Client: What surface of the target does the binder cover?

Consultant: The target is the pyocin activator protein PrtN from Alteromonadales, possibly just one domain of it. The binder, a nanobody, covers parts of two helices and the loops beside them. Every structure and outcome here is a computational prediction, and none comes from an assay.

Client: The target sequence is: MTEKEKQELAKQLEADLLKLYDSPILNLEQLKRALNYRSVAAVKQAINRNTFPVPTLVMPNRRNRFALAKDVAAFLAKQAFNKKE

The starting nanobody, numbered sequentially rather than by an antibody scheme, is: QVQLVESGGGLVQAGGSLRLSCAASGFTYSIDTIYWYRQAPGKEREWVAAIELDTGDTRYADSVKGRFTISRDNAKNTVYLQMNSLKPEDTAVYYCNVVERVTPNTLEPYWGQGTQVTVSA

A model of the two together, with the target as the first chain:
């Protein structure tokens, strides 16, 4: 699987995430669903322990962490590439 | 001052065309991707199209593939949405959206005011 094929898969996965959600920024509940975590608490725990696989970010005047759909899609594409090795 | 200005909306008959613009200005940091969303009365906001400004790579919702084309003018930080073969189902307020990465750890989302597109039967 080439770098171009991985990039195309990431584009398609991003489109899927954008279709599912009403924003390019995903909250904790959406991250739980997109990355198949058991609970929001499990997502928070992974973030706190630095084991969450996608960069998390803050927004001004918001306490919770968020992630970009683009970053989630890139991670998922990378994982799919590794599984086909 | 950050500004997102949509334009080009209007009333058009089914089968017609419109070209929307989204002009982004006042950003301190680079803008990676510009998104188009739409919201019809009584419905949830839905994603329509996106373009990466650096590469020109595009993405489209299934409902608009083959009919809508997104393009860019990086010199002006402007994105266009060419809408062909319009259907009454395309009637909505169309919004552009950008997400600025203000610091490595901080996002700032910006939404435009929206431009109304009305497609009559």
């Amino acid at each position: 699987m080439t770098e171009k094929e991985k990039q195309e898969l990431a584009k398609q996965l991003e489109a899927d995430l954008l279709k599912l959600y009403d924003s390019p920024i995903l909250n904790l509940e959406q991250l739980k669903r997109a990355l198949n975590y058991r609970s929001v608490a499990a997502v928070k725990q992974a973030i706190n322990r630095n084991t969450f696989p996608v960069p998390t970010l803050v927004m001004p005047n918001r306490r919770n962490r968020f992630a970009l759909a683009k970053d989630v899609a890139a991670f998922l594409a990378k994982q799919a590439f590794n599984k086909k090795e | 001052q950050v500004q997102l200005v949509e334009s080009g909306g209007g009333l058009v008959q089914a089968g017609g065309s419109l070209r929307l613009s989204c002009a982004a200005s006042g950003f301190t940091y680079s803008i990676d991707t510009i998104y188009w969303y739409r919201q019809a009365p009584g419905k949830e906001r839905e994603w329509v199209a996106a373009i990466e400004l650096d590469t020109g790579d595009t993405r489209y919702a299934d409902s608009v593939k083959g009919r809508f084309t997104i393009s860019r003018d990086n010199a002006k930080n402007t994105v266009y949405l060419q809408m062909n073969s319009l259907k009454p189902e395309d009637t909505a307020v169309y919004y552009c959206n950008v997400v600025e990465r203000v610091t490595p750890n901080t996002l700032e989302p910006y939404w435009g005011q929206g431009t109304q597109v009305t497609v009559s039967a």

Each mutant is compared with the reference, the best design so far. In the model, do the nanobody edits Y35→Q and N97→T tighten or loosen the complex?

Consultant: They loosen the modelled complex greatly, leaving no reliable pose. In the reference, Y35 in CDR1 rests against target L18 and P24, and N97 in CDR3 also meets P24. Glutamine lacks the ring that suits this nonpolar patch, but either edit could be responsible.

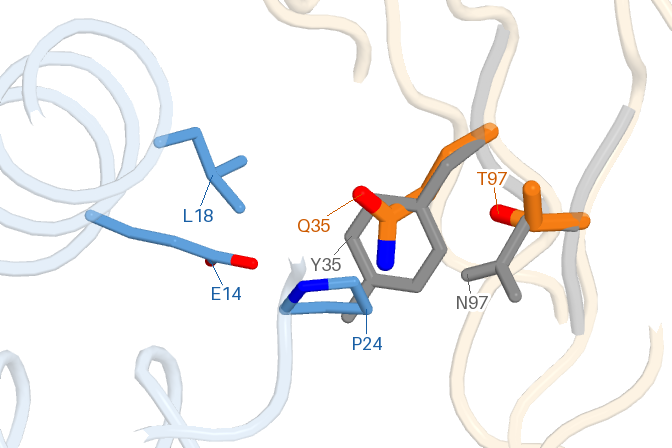
Y35→Q and N97→T laid onto the earlier pose near target E14, L18 and P24, with old side chains gray, new ones orange and target residues blue. These views use one predicted model apiece and draw its polar contacts as dashes; the text follows the consensus of the predictions, so the two can differ.

Client: Do N97→K and R101→L reduce predicted binding?

Consultant: Yes, sharply, and the binder's placement becomes uncertain. Lysine brings a long, charged chain to the position against target P24, while leucine cannot keep the salt bridge from R101, in CDR3, to target D71. Their effects cannot be separated.

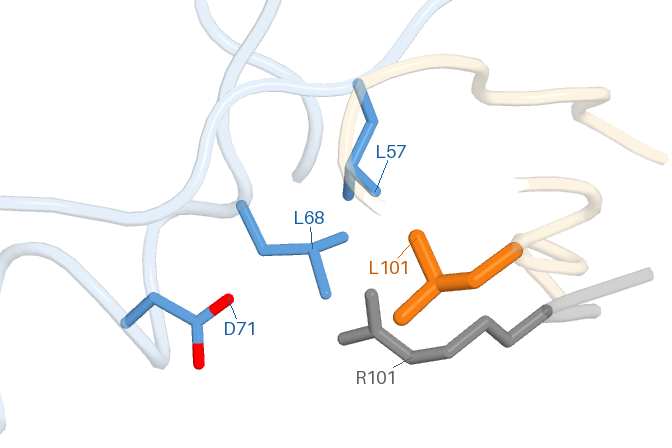
R101→L laid onto the earlier pose near target L57, L68 and D71.

Client: What happens to binding with D32→I and Y35→Q?

Consultant: It likely drops a long way, with no trustworthy pose. Isoleucine removes the CDR1 charge that pairs with target K70, and the tyrosine ring over target L18 and P24 is gone again. Suspicion of Y35→Q grows, though it has a partner both times.

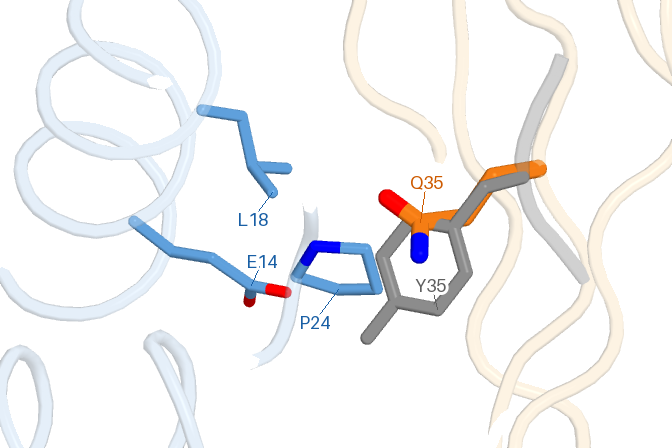
Y35→Q laid onto the earlier pose near target E14, L18 and P24.

Client: Does the N105→D, L107→Y mutant bind less well than the reference?

Consultant: Yes, far less well by prediction, and its pose is doubtful. Both original CDR3 residues make backbone hydrogen bonds to target V58, and L107 also nestles against target L57 and L68. A bulky, hydroxyl-tipped ring may fit that greasy site badly and disturb the backbone pairing.

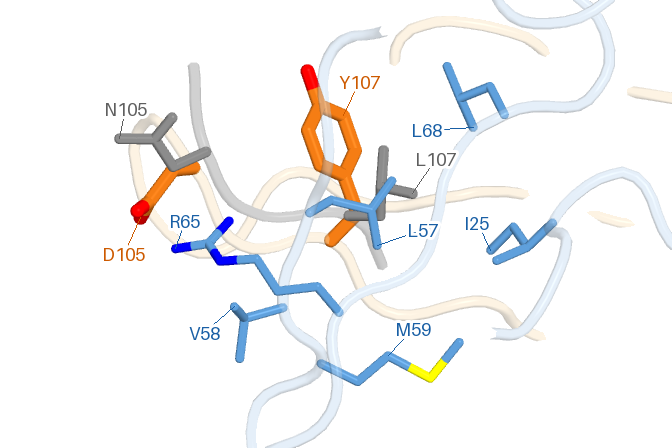
L107→Y and N105→D with target I25, L57, V58, M59, R65 and L68.

Client: Do D57→E and P109→V tighten or loosen the complex?

Consultant: Neither; predicted binding is about the same, so the reference stays. Glutamate keeps the CDR2 salt bridge to target K11. In CDR3, valine gives up proline's packing on target I25 and M59 and only grazes L57. Binder N105 and L107 gain backbone hydrogen bonds to target T56, which may compensate.

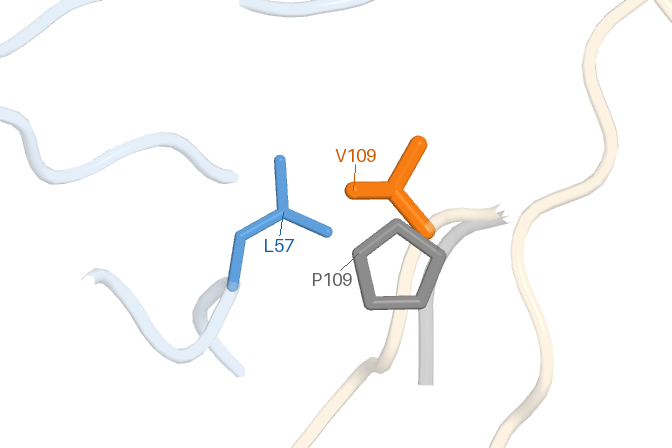
P109→V beside target L57, with the old binder laid onto the new pose.

Client: Do R59→G and V99→G reduce binding?

Consultant: Yes, the predicted loss is large, and no convincing pose remains. R59 in CDR2 lies against target K11 and forms a salt bridge with E14, while V99 in CDR3 touches target I25. Glycines supply neither charge nor packing, and may also make the backbone too flexible.

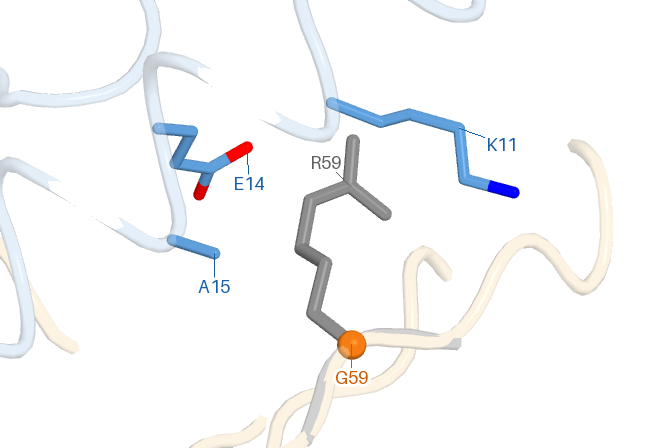
R59→G laid onto the earlier pose near target K11, E14 and A15.

Client: What happens with R59→Y and R101→F?

Consultant: Binding likely falls steeply, and the model cannot place the binder with confidence. The arginines pair with target E14 and D71, respectively. Aromatic rings keep bulk but no positive charge, so both salt bridges are forfeited together.

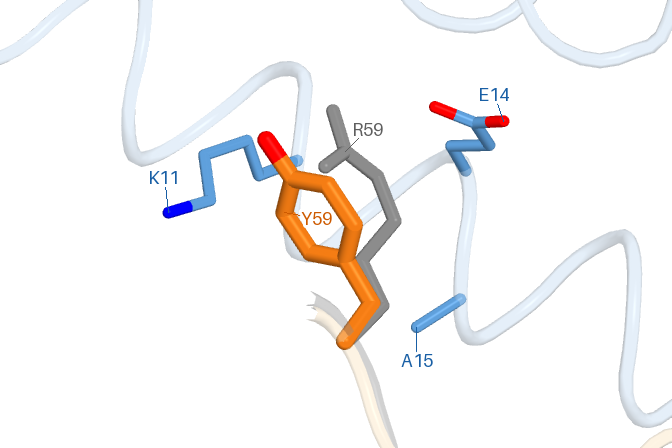
R59→Y laid onto the earlier pose near target K11, E14 and A15.

Client: Does the T106→S, L107→F mutant bind less well than the reference?

Consultant: Yes, it is predicted to be weaker. In CDR3, serine keeps threonine's contact with target V58 but loses P60. Phenylalanine retains the backbone bond to V58 and reaches target I25, L57, V58, M59 and F66, yet no longer touches L68. Touching more residues need not mean fitting better, though the serine may share the blame.

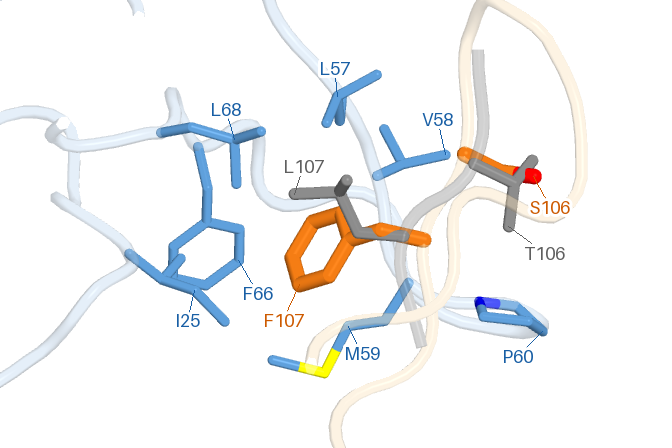
L107→F and T106→S with target I25, L57, V58, M59, P60, F66 and L68.

Client: Do Y35→E and L107→I tighten or loosen the modelled complex?

Consultant: They loosen it severely, and the pose is unreliable. Glutamate puts a charge where the ring meets target L18 and P24, which is probably costly. Isoleucine is still hydrophobic, but branches closer to the backbone and may sit differently against target L57 and L68.

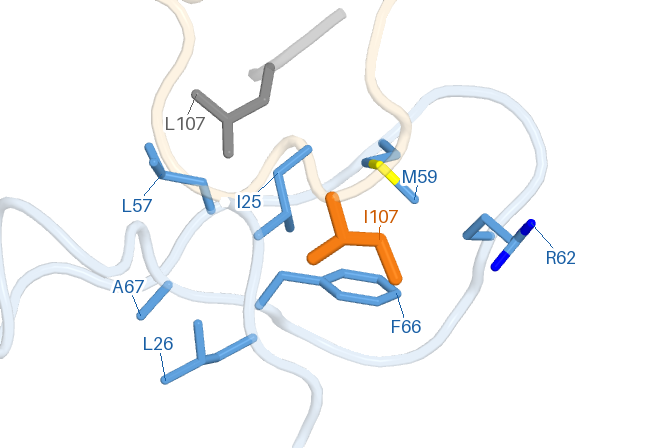
L107→I laid onto the earlier pose near target I25, L57, M59 and F66.

Client: Do D57→K and R101→I reduce predicted binding?

Consultant: Yes, heavily, with no dependable pose. Lysine replaces an acid paired with target K11, so attraction could turn into repulsion. Isoleucine also removes the charge that pairs with target D71.

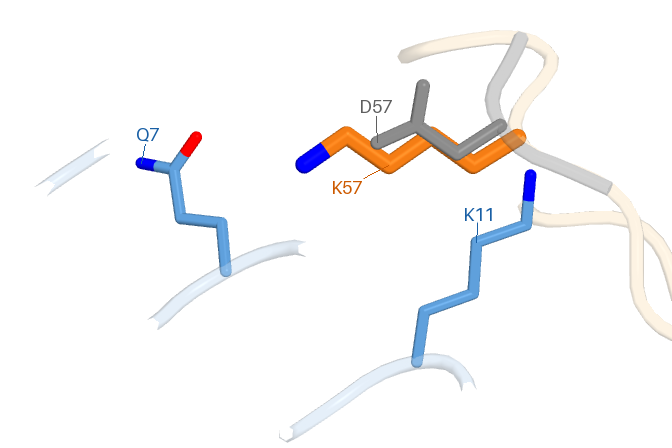
D57→K with target Q7 and K11.

Client: What happens when R59→Y is combined with V99→G?

Consultant: Binding likely drops far, and the pose is again uncertain. Tyrosine cannot form a salt bridge with target E14, and glycine has no side chain to offer I25. Both edits recur among the poor mutants, but neither appears alone.

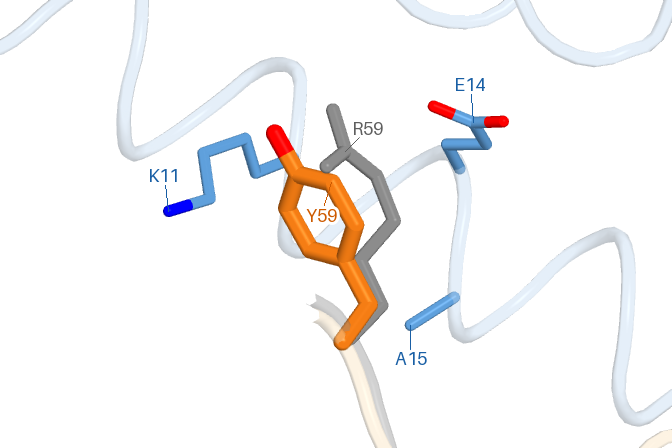
R59→Y laid onto the earlier pose near target K11, E14 and A15.

Client: Does the N105→G, E108→P mutant bind less well than the reference?

Consultant: Yes, much less well in the model, which finds no secure pose. N105 bonds to target V58 through its backbone, and E108 only brushes target P60. With so little side-chain contact at stake, the likelier cause is CDR3 shape, since glycine frees a backbone and proline constrains it.

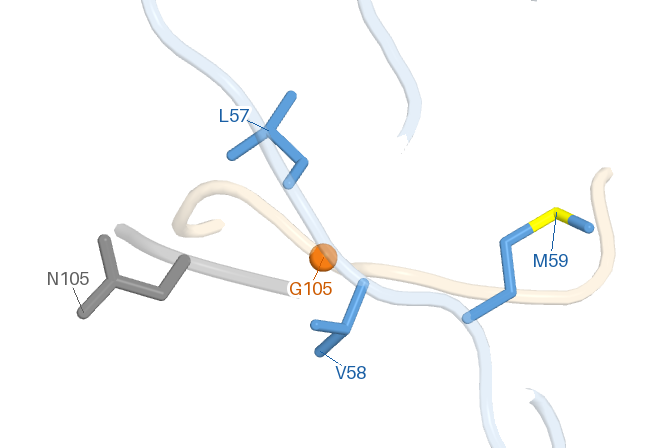
N105→G laid onto the earlier pose near target L57, V58 and M59.

Client: Do T55→D and P109→A tighten or loosen the complex?

Consultant: They tighten the modelled complex, and this mutant becomes the reference. T55 in CDR2 has no stable contact, whereas aspartate forms a salt bridge with target K11. Alanine gives up proline's contacts with target I25 and M59 and just skims L57. Binder N105 gains hydrogen bonds to target N50 and the T56 backbone, and binder D32 now packs against target K70. The gain could come from the new charge, a resettled CDR3, or both.

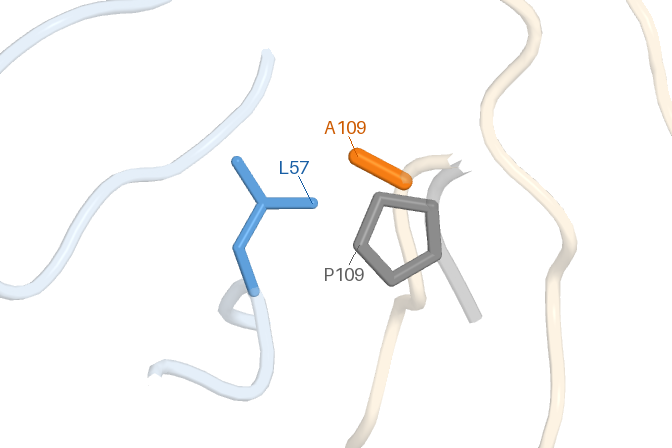
P109→A beside target L57, with the old binder laid onto the new pose.

Client: Do D55→E and N105→Y reduce binding?

Consultant: Yes, predicted binding falls, so neither edit is kept. The longer acid hardly touches target K11. Tyrosine keeps the backbone bond to target T56 but leans on N50 instead of hydrogen-bonding to it. Binder W47 also loses target L18, and binder E52 its salt bridge to target K70, suggesting a wider shift.

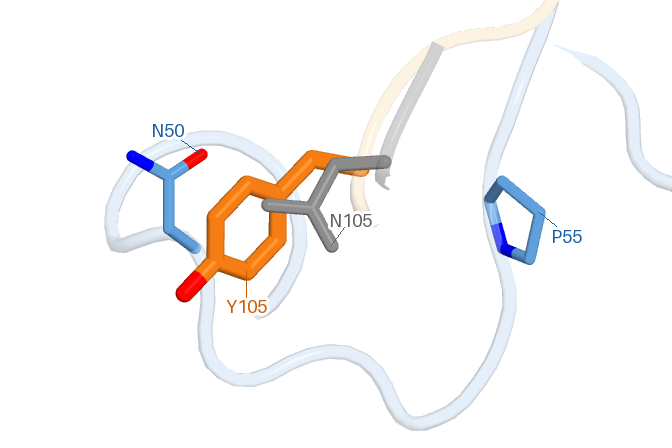
N105→Y with target N50 and P55.

Client: What happens with S30→G and V99→F?

Consultant: Binding likely goes up, and both edits enter the reference. Position 30 in CDR1 makes no lasting contact either way. V99 by now touches only target L68, while phenylalanine spans I25, L57 and L68. Filling that hydrophobic patch plausibly explains the gain, despite the loss of the N105 bond to target N50, although an indirect effect of glycine remains possible.

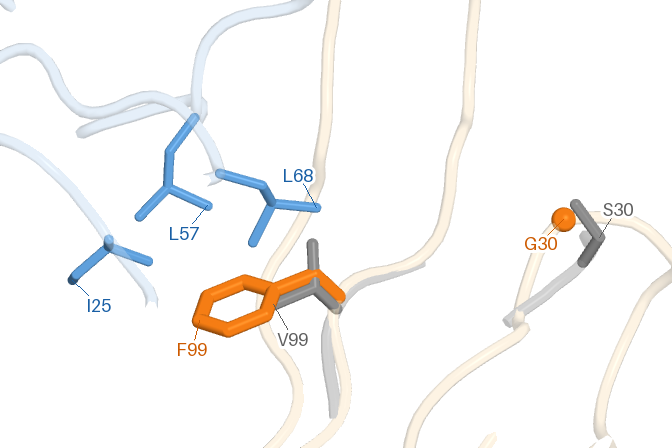
V99→F and S30→G, with target I25, L57 and L68.

Client: Does the D55→N, N105→D mutant bind less well than the reference?

Consultant: No, it is predicted to bind about as well, and the reference stands. Asparagine loses the salt bridge to target K11, so that bridge looks dispensable here, perhaps because binder D57 also pairs with K11. D105 keeps the backbone bond to target T56. Its tolerance points toward L107→Y as the trouble in their earlier pairing, though the reference has since changed.

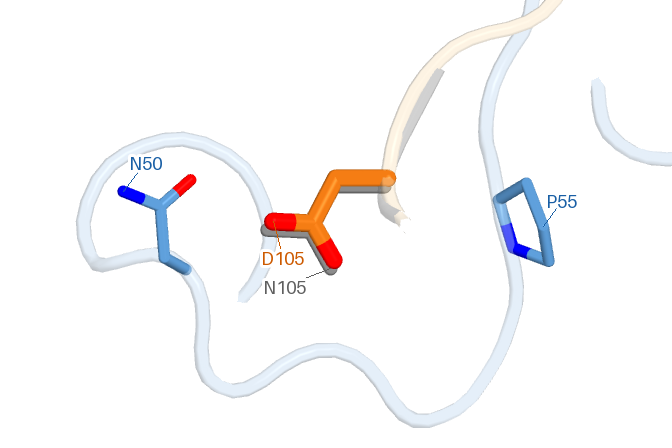
N105→D with target N50 and P55.

Client: Do D32→L and L107→G tighten or loosen the complex?

Consultant: They loosen it drastically in the prediction, and no credible pose emerges. Leucine cannot form a salt bridge with target K70. Glycine strips away a side chain that now contacts target P55, T56, L57 and L68, and may unsettle the backbone bonds to T56 and V58.

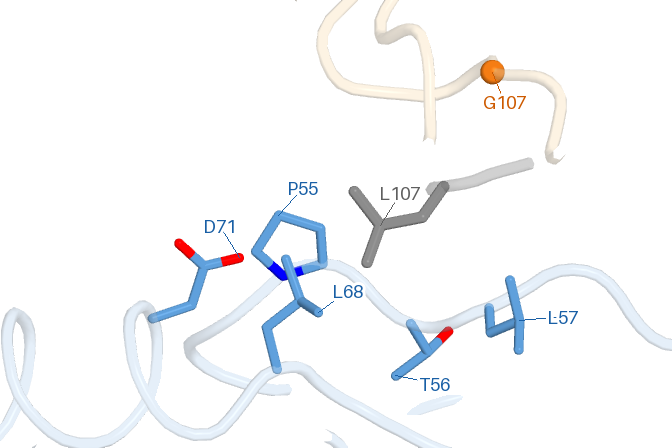
L107→G laid onto the earlier pose near target P55, T56, L57, L68 and D71.

Client: Do D57→S and R101→G reduce binding?

Consultant: No, predicted binding holds, and the reference is unchanged. The salt bridges to target K11 and D71 both go, but binder D55 is still available for K11, and removing R101 ends a like-charge encounter with target K70. Framework residues Y37, E44 and R45 also gain contacts with target M59, R62 and P60, respectively. The earlier R101 losses may therefore reflect their partner edits, the hydrophobic replacements or the older reference, more than the missing bridge.

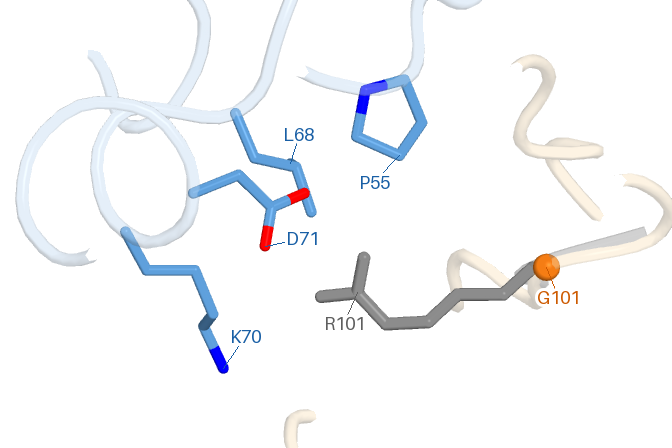
R101→G with target P55, L68, K70 and D71.

Client: Which design is best overall?

Consultant: The one carrying S30→G, T55→D, V99→F and P109→A. It has a confidently modelled interface and is predicted to bind far better than the start.

Its sequence is: QVQLVESGGGLVQAGGSLRLSCAASGFTYGIDTIYWYRQAPGKEREWVAAIELDDGDTRYADSVKGRFTISRDNAKNTVYLQMNSLKPEDTAVYYCNVFERVTPNTLEAYWGQGTQVTVSA

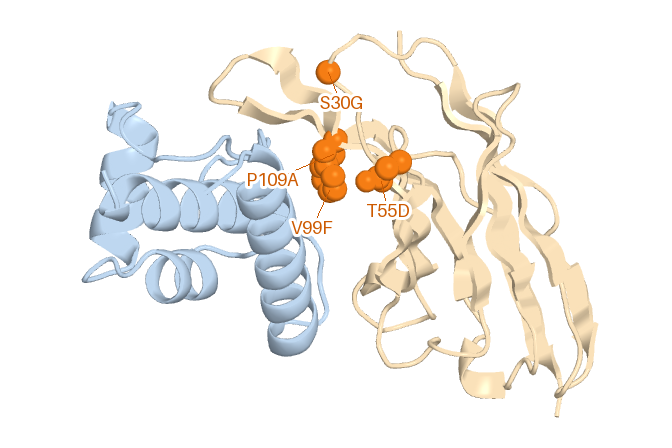
The final complex, with the target pale blue, the binder pale orange and side chains that differ from the start as orange spheres.

Client: What does this target want from a binder?

Consultant: The predictions favor hydrophobic side chains against target I25, L57 and L68. Binder F99 covers all three, and L107 sits alongside, with its backbone bonded to target T56 and V58. Binder Y35, Y37 and W47 supply aromatic cover for target P24. Alanine suffices at binder position 109.

Around this core, they favor complementary charges: binder D32 for target K70, R59 for E14, and an acid at 55 or 57 for K11. Either acid can go with the other present, and R101 also appears expendable.

Since the edits come in pairs, the cautions are inferences. The predictions disfavor glutamine or glutamate at 35, glycine at 99, lysine at 57, hydrophobic residues at 32, glycine or proline in the stretch from 105 to 108, and replacing Y35, N97, R59 or L107.